# Reading an antibody interface on HPr

The surface this antibody covers on the phosphocarrier protein HPr, from the Terrabacteria group, spans helices, the edge of a sheet and neighboring loops. All structures and binding outcomes here are computational estimates, and none has been measured.

HPr sequence: MKEITVTVVDPVGLHARPATVAVNAASKFKSEVKVSYKGRTVNMKSIMGVMSLGIPTQSEITISCEGDDEDSAVKTIEDVLRAQKVIA

Starting antibody Fv: VH: EVQLVESGAEVKKPGSSVKVSCKASGDTFSNYIRSWVRQAPGQGLEWMGGIFPIVGFVNYAQKFQGRVTITADESTSTAYMELSSLRSEDTAVYYCARLVTLRLSRNEFTNVMDVWGQGTTVTVSS VL: QSALTQPASVSGSLGQSVTISCTGSSSDVGRGFAVSWYQQHPGKAPNLMIYDTNRASGVSNRFSGSKSGNTASLTISGLQAEDEADYYCSSDADNDKTVFGGGTKLTVL

The two are predicted to dock like this:
Amino acid sequence: MKEITVTVVDPVGLHARPATVAVNAASKFKSEVKVSYKGRTVNMKSIMGVMSLGIPTQSEITISCEGDDEDSAVKTIEDVLRAQKVIA
Amino acid sequence: EVQLVESGAEVKKPGSSVKVSCKASGDTFSNYIRSWVRQAPGQGLEWMGGIFPIVGFVNYAQKFQGRVTITADESTSTAYMELSSLRSEDTAVYYCARLVTLRLSRNEFTNVMDVWGQGTTVTVSS
Amino acid sequence: QSALTQPASVSGSLGQSVTISCTGSSSDVGRGFAVSWYQQHPGKAPNLMIYDTNRASGVSNRFSGSKSGNTASLTISGLQAEDEADYYCSSDADNDKTVFGGGTKLTVL
């Protein structure tokens, strides 16, 4: 398992289009990808799940990847989210 | 009280397209994924795709990628599924369904299709 | 994402119990396994019965869901003639996709 802890900086939080960016990035990988906020954890490949967390801007979240492609998954997801200004 | 009403039966020729509508009432249309599931005669249920109108998120089953287009009109609370390049194998009943998120435990959720349309029979023949 | 395997048919006598299985593929190993169950009478739309191990609103307590490993089970006790229908399991796949099992025809003898 590989995981990172990052801060959401998109002004709307992890909602709407930033949530769609996150879900699409996570969905490219075979690994399990989960996102945790304030002790609640959901499948990061689910738009309904991610939206249900209600993550506001400036929130700290943990993204975990577990599987054969976990190293490339965590790296790529972080790079995509940072490039899209979703995380710091 | 939540109801999904689909458009009427269609008879189509091979190579043409069909567009089935699904009008929702009794809920807030944009807040739910509007899903499409088909069932060929004597066969099982086959998920085709869905749309989440509030964010414009659309996904399709790989089998239908390139032939199916799912859209929504929020002003009429209506979802649409269009299937192109029809073949006889596309003869089926086409259902729309509302997807809702239900809680399993403190931190676990699942999506279910809790309300279904009555189904639209599409027959593809020459 | 993962294929769901159901038996093609099961049968049971009035008043008895029957169990229908739904098995996920190896890609579900090591994570939460949750399926939902739908009942479909001939000529009608499917109807949600069970989500994971919970009954949907209005569903008789004769219907129960259970799971072990990557296999979920629908158990119908006190079989009645109206229980004769097709039963489908489903699971969530990534990106909010849905996977259905092949369906099981229940015959009440």

Antibody residues are marked heavy or light and numbered sequentially along each chain, not by an antibody numbering scheme. Each candidate is built from and compared with the current lead, initially the starting antibody.

## What does light Asp96Leu do?

Predicted binding is weaker, so the starting antibody remains the lead. In CDR-L3, light Asp96 hydrogen-bonds to HPr Ser46 and the backbone of Ile47, and also rests against Met48. Leucine's side chain cannot make those bonds, which may explain why this candidate has no reliable modelled pose.

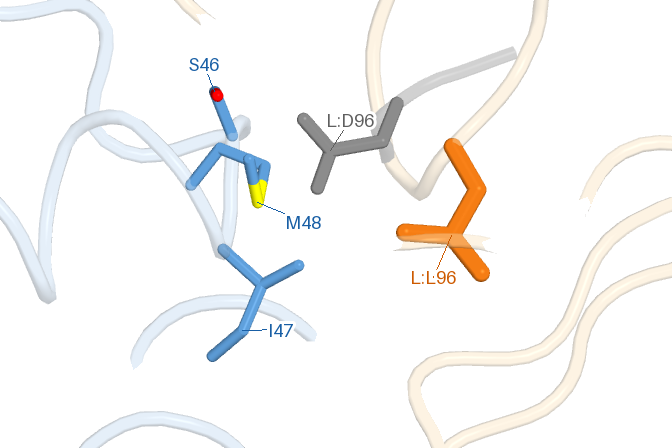
Light Asp96Leu is overlaid on the earlier pose beside HPr Ser46, Ile47 and Met48, with the old side chain gray, the new orange and target residues blue. Only one of the repeated predictions is pictured each time, with dashes for its possible hydrogen bonds; the text counts only contacts that most of the models share.

## How does heavy Phe109Val + light Asp94Gly fare?

Predicted affinity rises, and this becomes the current lead. Heavy Phe109 in CDR-H3 has no consistent contact, whereas the smaller valine settles against HPr Val42, a nonpolar partner on a strand. Light Gly94 gives up the aspartate's salt bridge to HPr Lys45 and bonds to Asn43 through its backbone. This comparison alone cannot divide the credit.

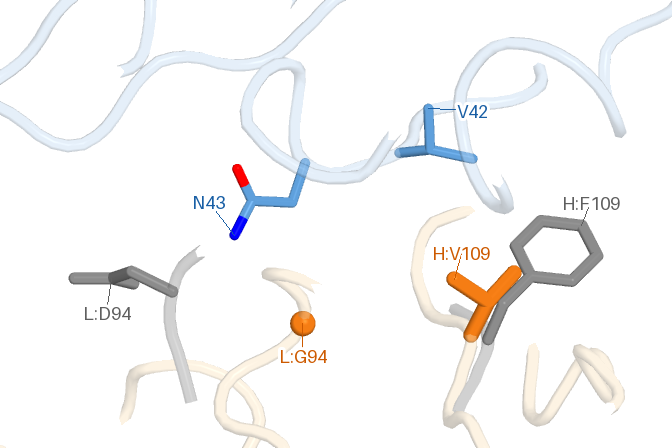
Heavy Phe109Val + light Asp94Gly appears near HPr Val42 and Asn43, with the old binder overlaid on the new pose.

## What follows from heavy Phe52Trp + heavy Arg103Tyr?

Predicted affinity falls sharply, and both substitutions are dropped. Heavy Phe52 in CDR-H2 lies against HPr Ile47, Met48 and Met51, while heavy Arg103 sits near the like-charged HPr Arg40. Tyrosine would remove that repulsion, yet the candidate cannot be placed confidently. Tryptophan may be too bulky, though either change could be responsible.

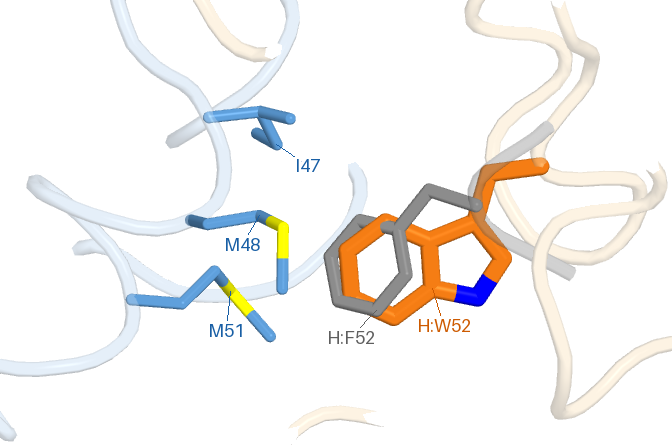
Heavy Phe52Trp is shown with HPr Ile47, Met48 and Met51.

## What does light Gly94Asp do?

The candidate is predicted to bind more tightly and takes the lead. Where glycine offers only a backbone bond, aspartate hydrogen-bonds to HPr Asn43 and regains the salt bridge with Lys45. The lead now differs from the start only by heavy Phe109Val, so the valine is itself expected to help.

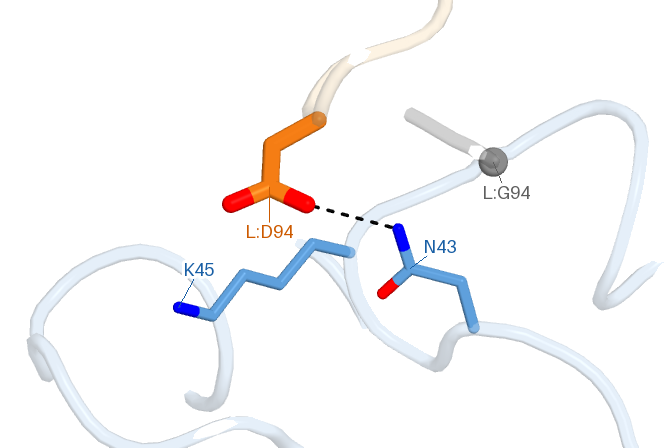
Light Gly94Asp is shown with HPr Asn43 and Lys45.

## How does heavy Arg106Glu fare?

Predicted binding is stronger, and the substitution is carried forward. Heavy Arg106 in CDR-H3 has no stable partner. Glutamate forms a salt bridge with HPr Arg40 and takes over from heavy Asn107 a backbone hydrogen bond to HPr Thr41. The gain could reflect the new pairing or simply the removal of positive charge near a target arginine.

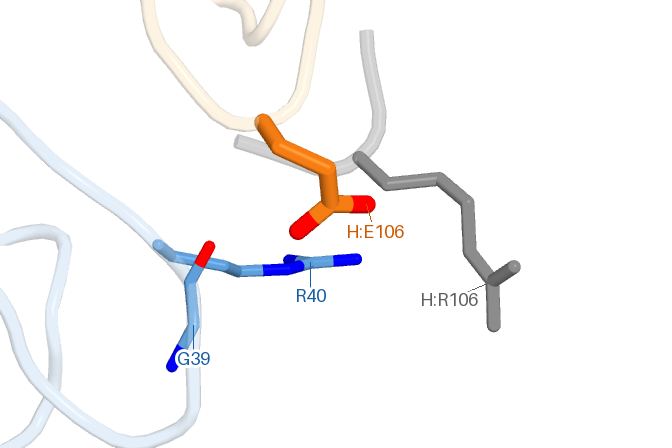
Heavy Arg106Glu appears beside HPr Gly39 and Arg40.

## What happens with heavy Val55Gln + heavy Val109Gly?

The pair is expected to hurt greatly and is set aside. Heavy Val55 touches HPr Ala16, and heavy Val109 touches HPr Val42. Glutamine brings a longer, polar group to the first site, and glycine removes the side chain from the second. No dependable pose emerges, plausibly because nonpolar packing suffers at either site or both.

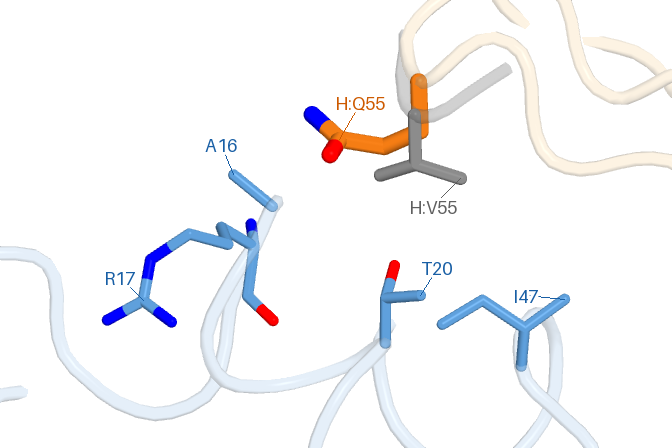
Heavy Val55Gln is shown with HPr Ala16, Arg17, Thr20 and Ile47.

## What does heavy Ile33Leu do?

Predicted affinity rises, giving a new lead. Both isomers at this CDR-H1 position contact HPr Met48, and heavy Val55 now also reaches HPr Met51. Leucine branches farther from the backbone, which may fit the methionine better.

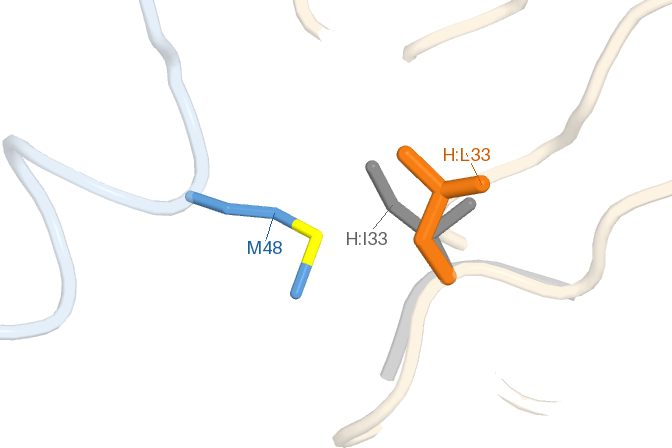
Heavy Ile33Leu appears beside HPr Met48.

## What follows from heavy Val58Ile + light Ala93Leu?

The pair is expected to help, and both join the current lead. Neither heavy position 58 in CDR-H2 nor light position 93 in CDR-L3 contacts HPr consistently, before or after. The contacts do not explain the gain.

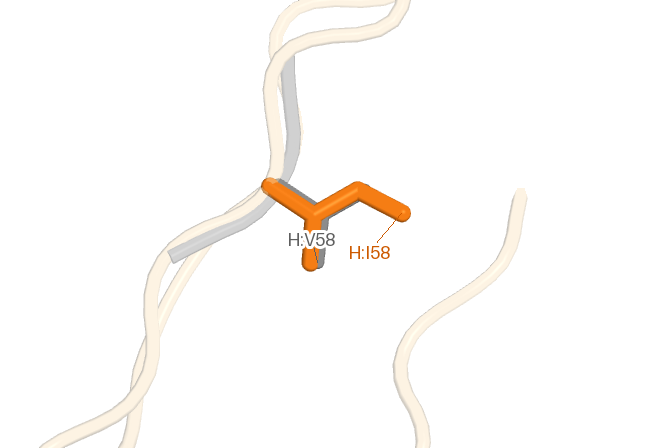
Heavy Val58Ile is shown with no HPr residue close enough to draw.

## How does light Asp96Phe fare?

Predicted binding is far weaker, so aspartate stays. In the current lead, it hydrogen-bonds to HPr Ser46 and the backbone of Ile47 and Met48. A helix begins here, and the exposed backbone amides at such sites typically suit a carboxylate. Phenylalanine adds bulk and cannot supply those bonds, a likely reason that no convincing pose is found.

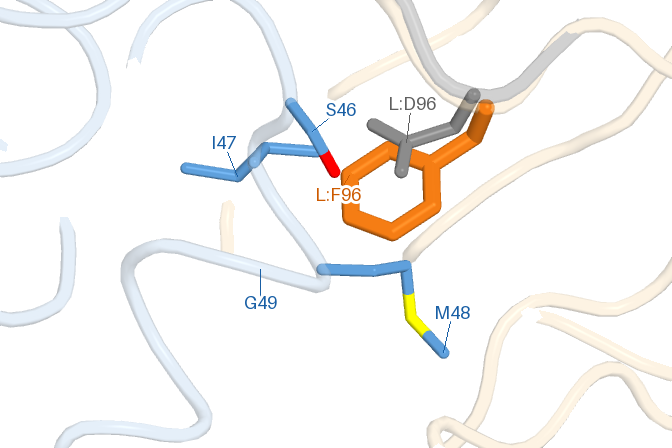
Light Asp96Phe is overlaid on the earlier pose beside HPr Ser46, Ile47, Met48 and Gly49.

## What does heavy Glu106Gln do?

Predicted affinity is about the same, and the lead keeps glutamate. Both residues make the backbone bond to HPr Thr41, and the salt bridge to HPr Arg40 is no longer a steady feature of the lead. The earlier gain may therefore owe more to losing arginine, or to the backbone bond, than to negative charge.

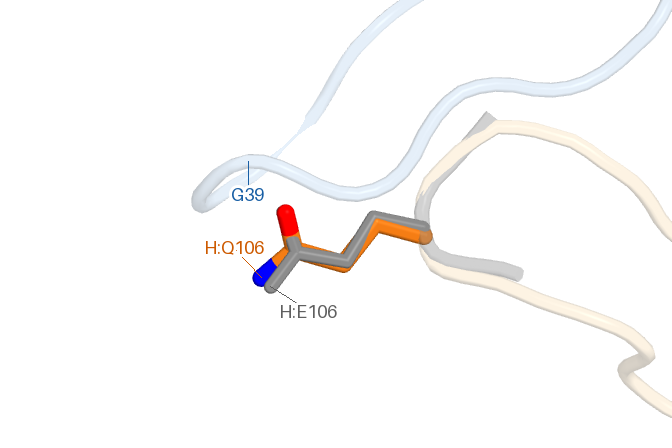
Heavy Glu106Gln appears beside HPr Gly39.

## What happens with heavy Phe52Ile?

Predicted binding holds level, and the lead stands. Like phenylalanine, isoleucine nestles against HPr Ile47 and Met48, suggesting that a ring is unnecessary. Elsewhere, light Asp96 gains contact with HPr Ile47, while light Asp94 loses its salt bridge.

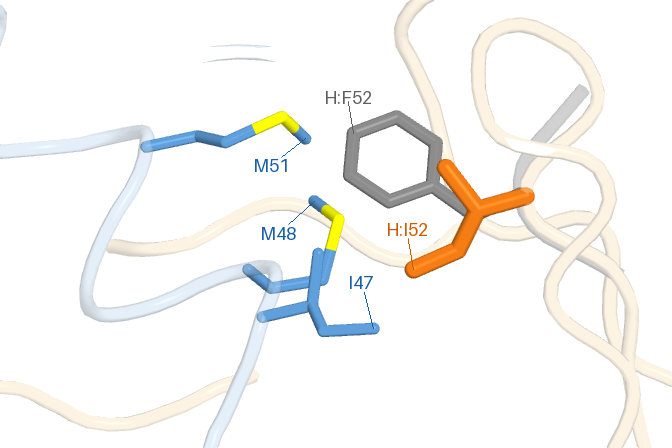
Heavy Phe52Ile is shown with HPr Ile47, Met48 and Met51.

## How does heavy Phe52Trp + light Asp94Asn fare?

This candidate is predicted to bind much more weakly and is dropped. Tryptophan keeps the contacts with HPr Ile47 and Met48 and adds Met51. Neutral light Asn94, however, loses hold of HPr Asn43 and Lys45, and light Asn95 loses its bonds to that lysine's backbone. A loosened CDR-L3 is a plausible cause, but either substitution could bring it about.

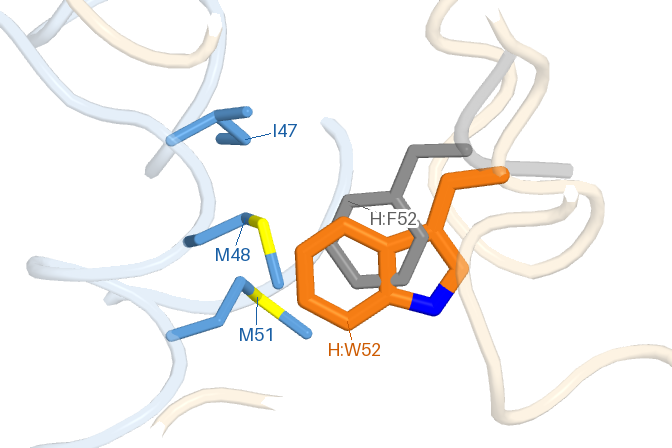
Heavy Phe52Trp appears beside HPr Ile47, Met48 and Met51.

## What does light Gly30Asn do?

Predicted affinity hardly moves, so glycine remains. Either residue at this CDR-L1 position only grazes HPr Glu32. Light Arg31 comes near the like-charged HPr Lys45, with no evident net cost.

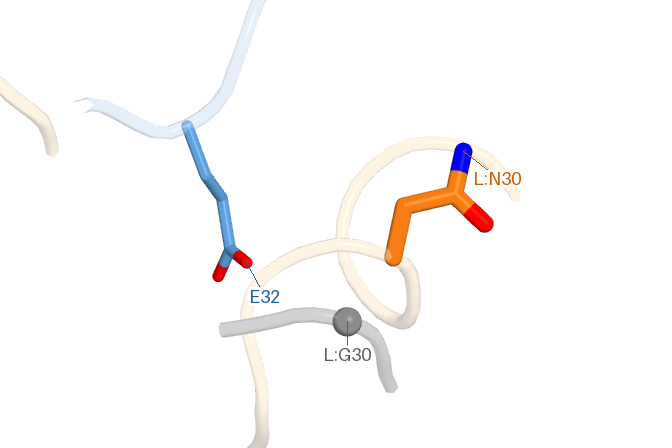
Light Gly30Asn is shown with HPr Glu32.

## What follows from heavy Glu108Gln + light Asp96Thr?

Predicted affinity falls steeply, and neither is kept. Heavy Glu108 only brushes HPr Thr41, whereas light Asp96 bonds to HPr Ser46 and the adjoining backbone. The candidate has no trustworthy pose. Threonine, uncharged and shorter in reach, is the likelier cause given the other light Asp96 replacements, although it is not tested alone.

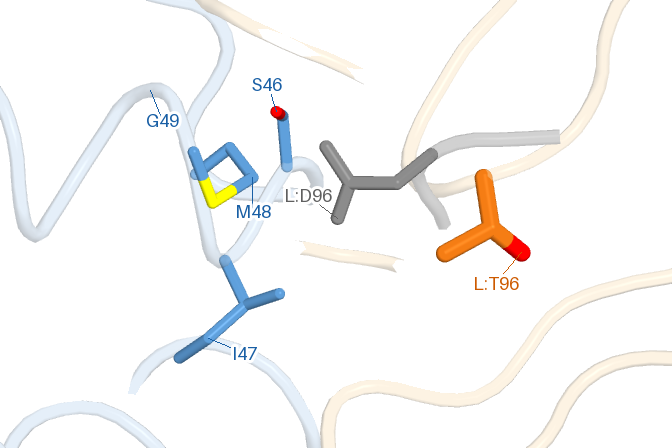
Light Asp96Thr appears beside HPr Ser46, Ile47, Met48 and Gly49.

## How does heavy Phe52Met fare?

Predicted binding is essentially unchanged, and phenylalanine stays. Methionine keeps the contact with HPr Met48 and trades Ile47 for Met51. This patch seems to accept nonpolar side chains of several shapes.

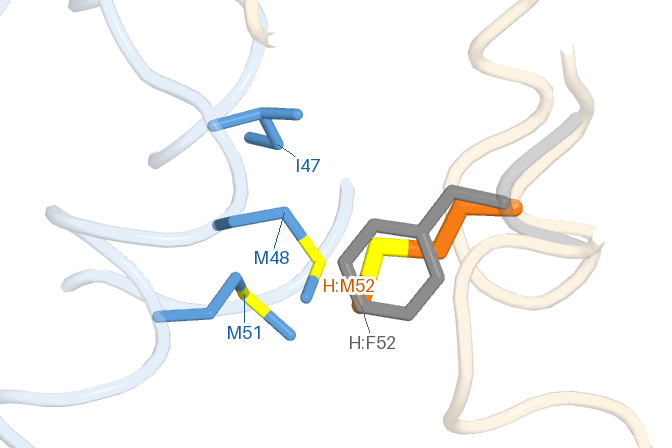
Heavy Phe52Met is shown with HPr Ile47, Met48 and Met51.

## What does heavy Leu99Met do?

It is expected to make little difference and is not adopted. Both side chains at this CDR-H3 position lean on HPr Met48, and their similar size and nonpolar character probably let them fill the same role.

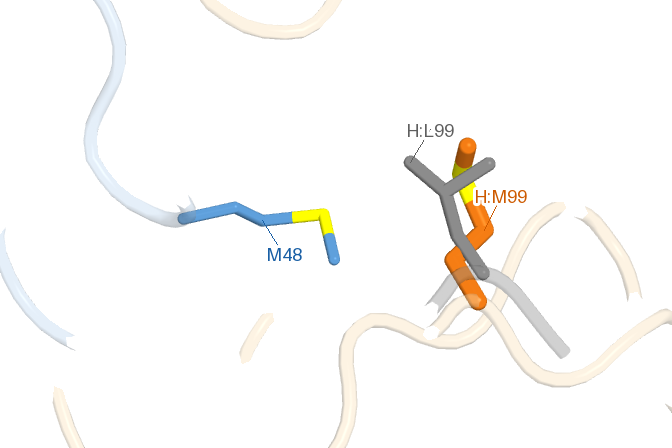
Heavy Leu99Met appears beside HPr Met48.

## What happens with heavy Glu106Thr + light Asp94Trp?

Predicted binding is much weaker, leaving the lead in place. Heavy Thr106 loses the backbone bond to HPr Thr41, which passes to heavy Asn107. Light Trp94 still touches HPr Lys45 but lacks the salt bridge and the bond to Asn43. These polar losses may contribute, though the substitutions' effects cannot be separated.

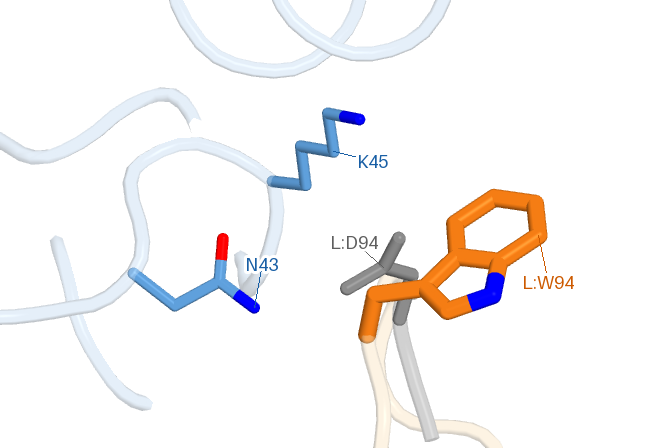
Light Asp94Trp is shown with HPr Asn43 and Lys45.

## Heavy Ile33Leu + Val58Ile + Arg106Glu + Phe109Val, with light Ala93Leu

This combination is the best overall and is predicted to bind far more tightly than the starting antibody.

Final sequence: VH: EVQLVESGAEVKKPGSSVKVSCKASGDTFSNYLRSWVRQAPGQGLEWMGGIFPIVGFINYAQKFQGRVTITADESTSTAYMELSSLRSEDTAVYYCARLVTLRLSENEVTNVMDVWGQGTTVTVSS VL: QSALTQPASVSGSLGQSVTISCTGSSSDVGRGFAVSWYQQHPGKAPNLMIYDTNRASGVSNRFSGSKSGNTASLTISGLQAEDEADYYCSSDLDNDKTVFGGGTKLTVL

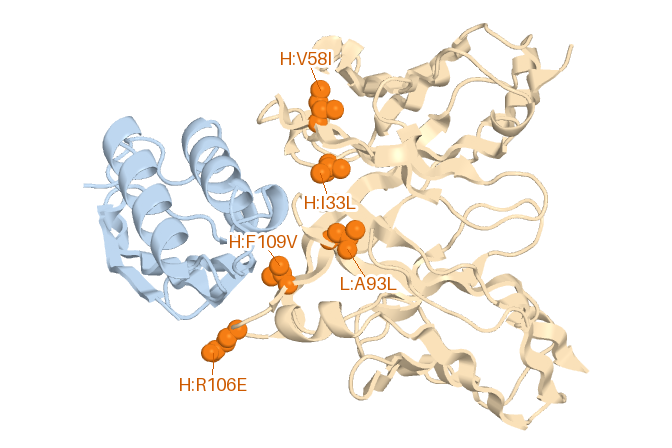
The final complex shows HPr in pale blue and the antibody in pale orange, with side chains that differ from the start as orange spheres.

## What does HPr want from a binder?

From the light chain, the predictions favor short acidic side chains. Light Asp96 meets HPr Ser46 and the start of the adjoining helix, while light Asp94 pairs with HPr Asn43 and Lys45. Between them, light Asn95 hydrogen-bonds to HPr Ser27 and the Lys45 backbone.

From the heavy chain, they favor nonpolar cover. Heavy Leu33, Phe52, Val55, Phe57 and Leu99 surround the HPr patch of Ala16, Ile47, Met48 and Met51. Isoleucine or methionine is tolerated at heavy 52, as is methionine at heavy 99. Along the strand, the preference is for heavy Val109 against HPr Val42, and for glutamate or glutamine at heavy 106, with its backbone bonded to HPr Thr41.

The predictions argue against hydrophobic replacements for light Asp96, glycine at light 94, arginine at heavy 106 and phenylalanine at heavy 109. Heavy Trp52, Gln55 and Gly109, and light Asn94, Trp94 and Thr96, also warrant caution, although each appears only alongside another substitution.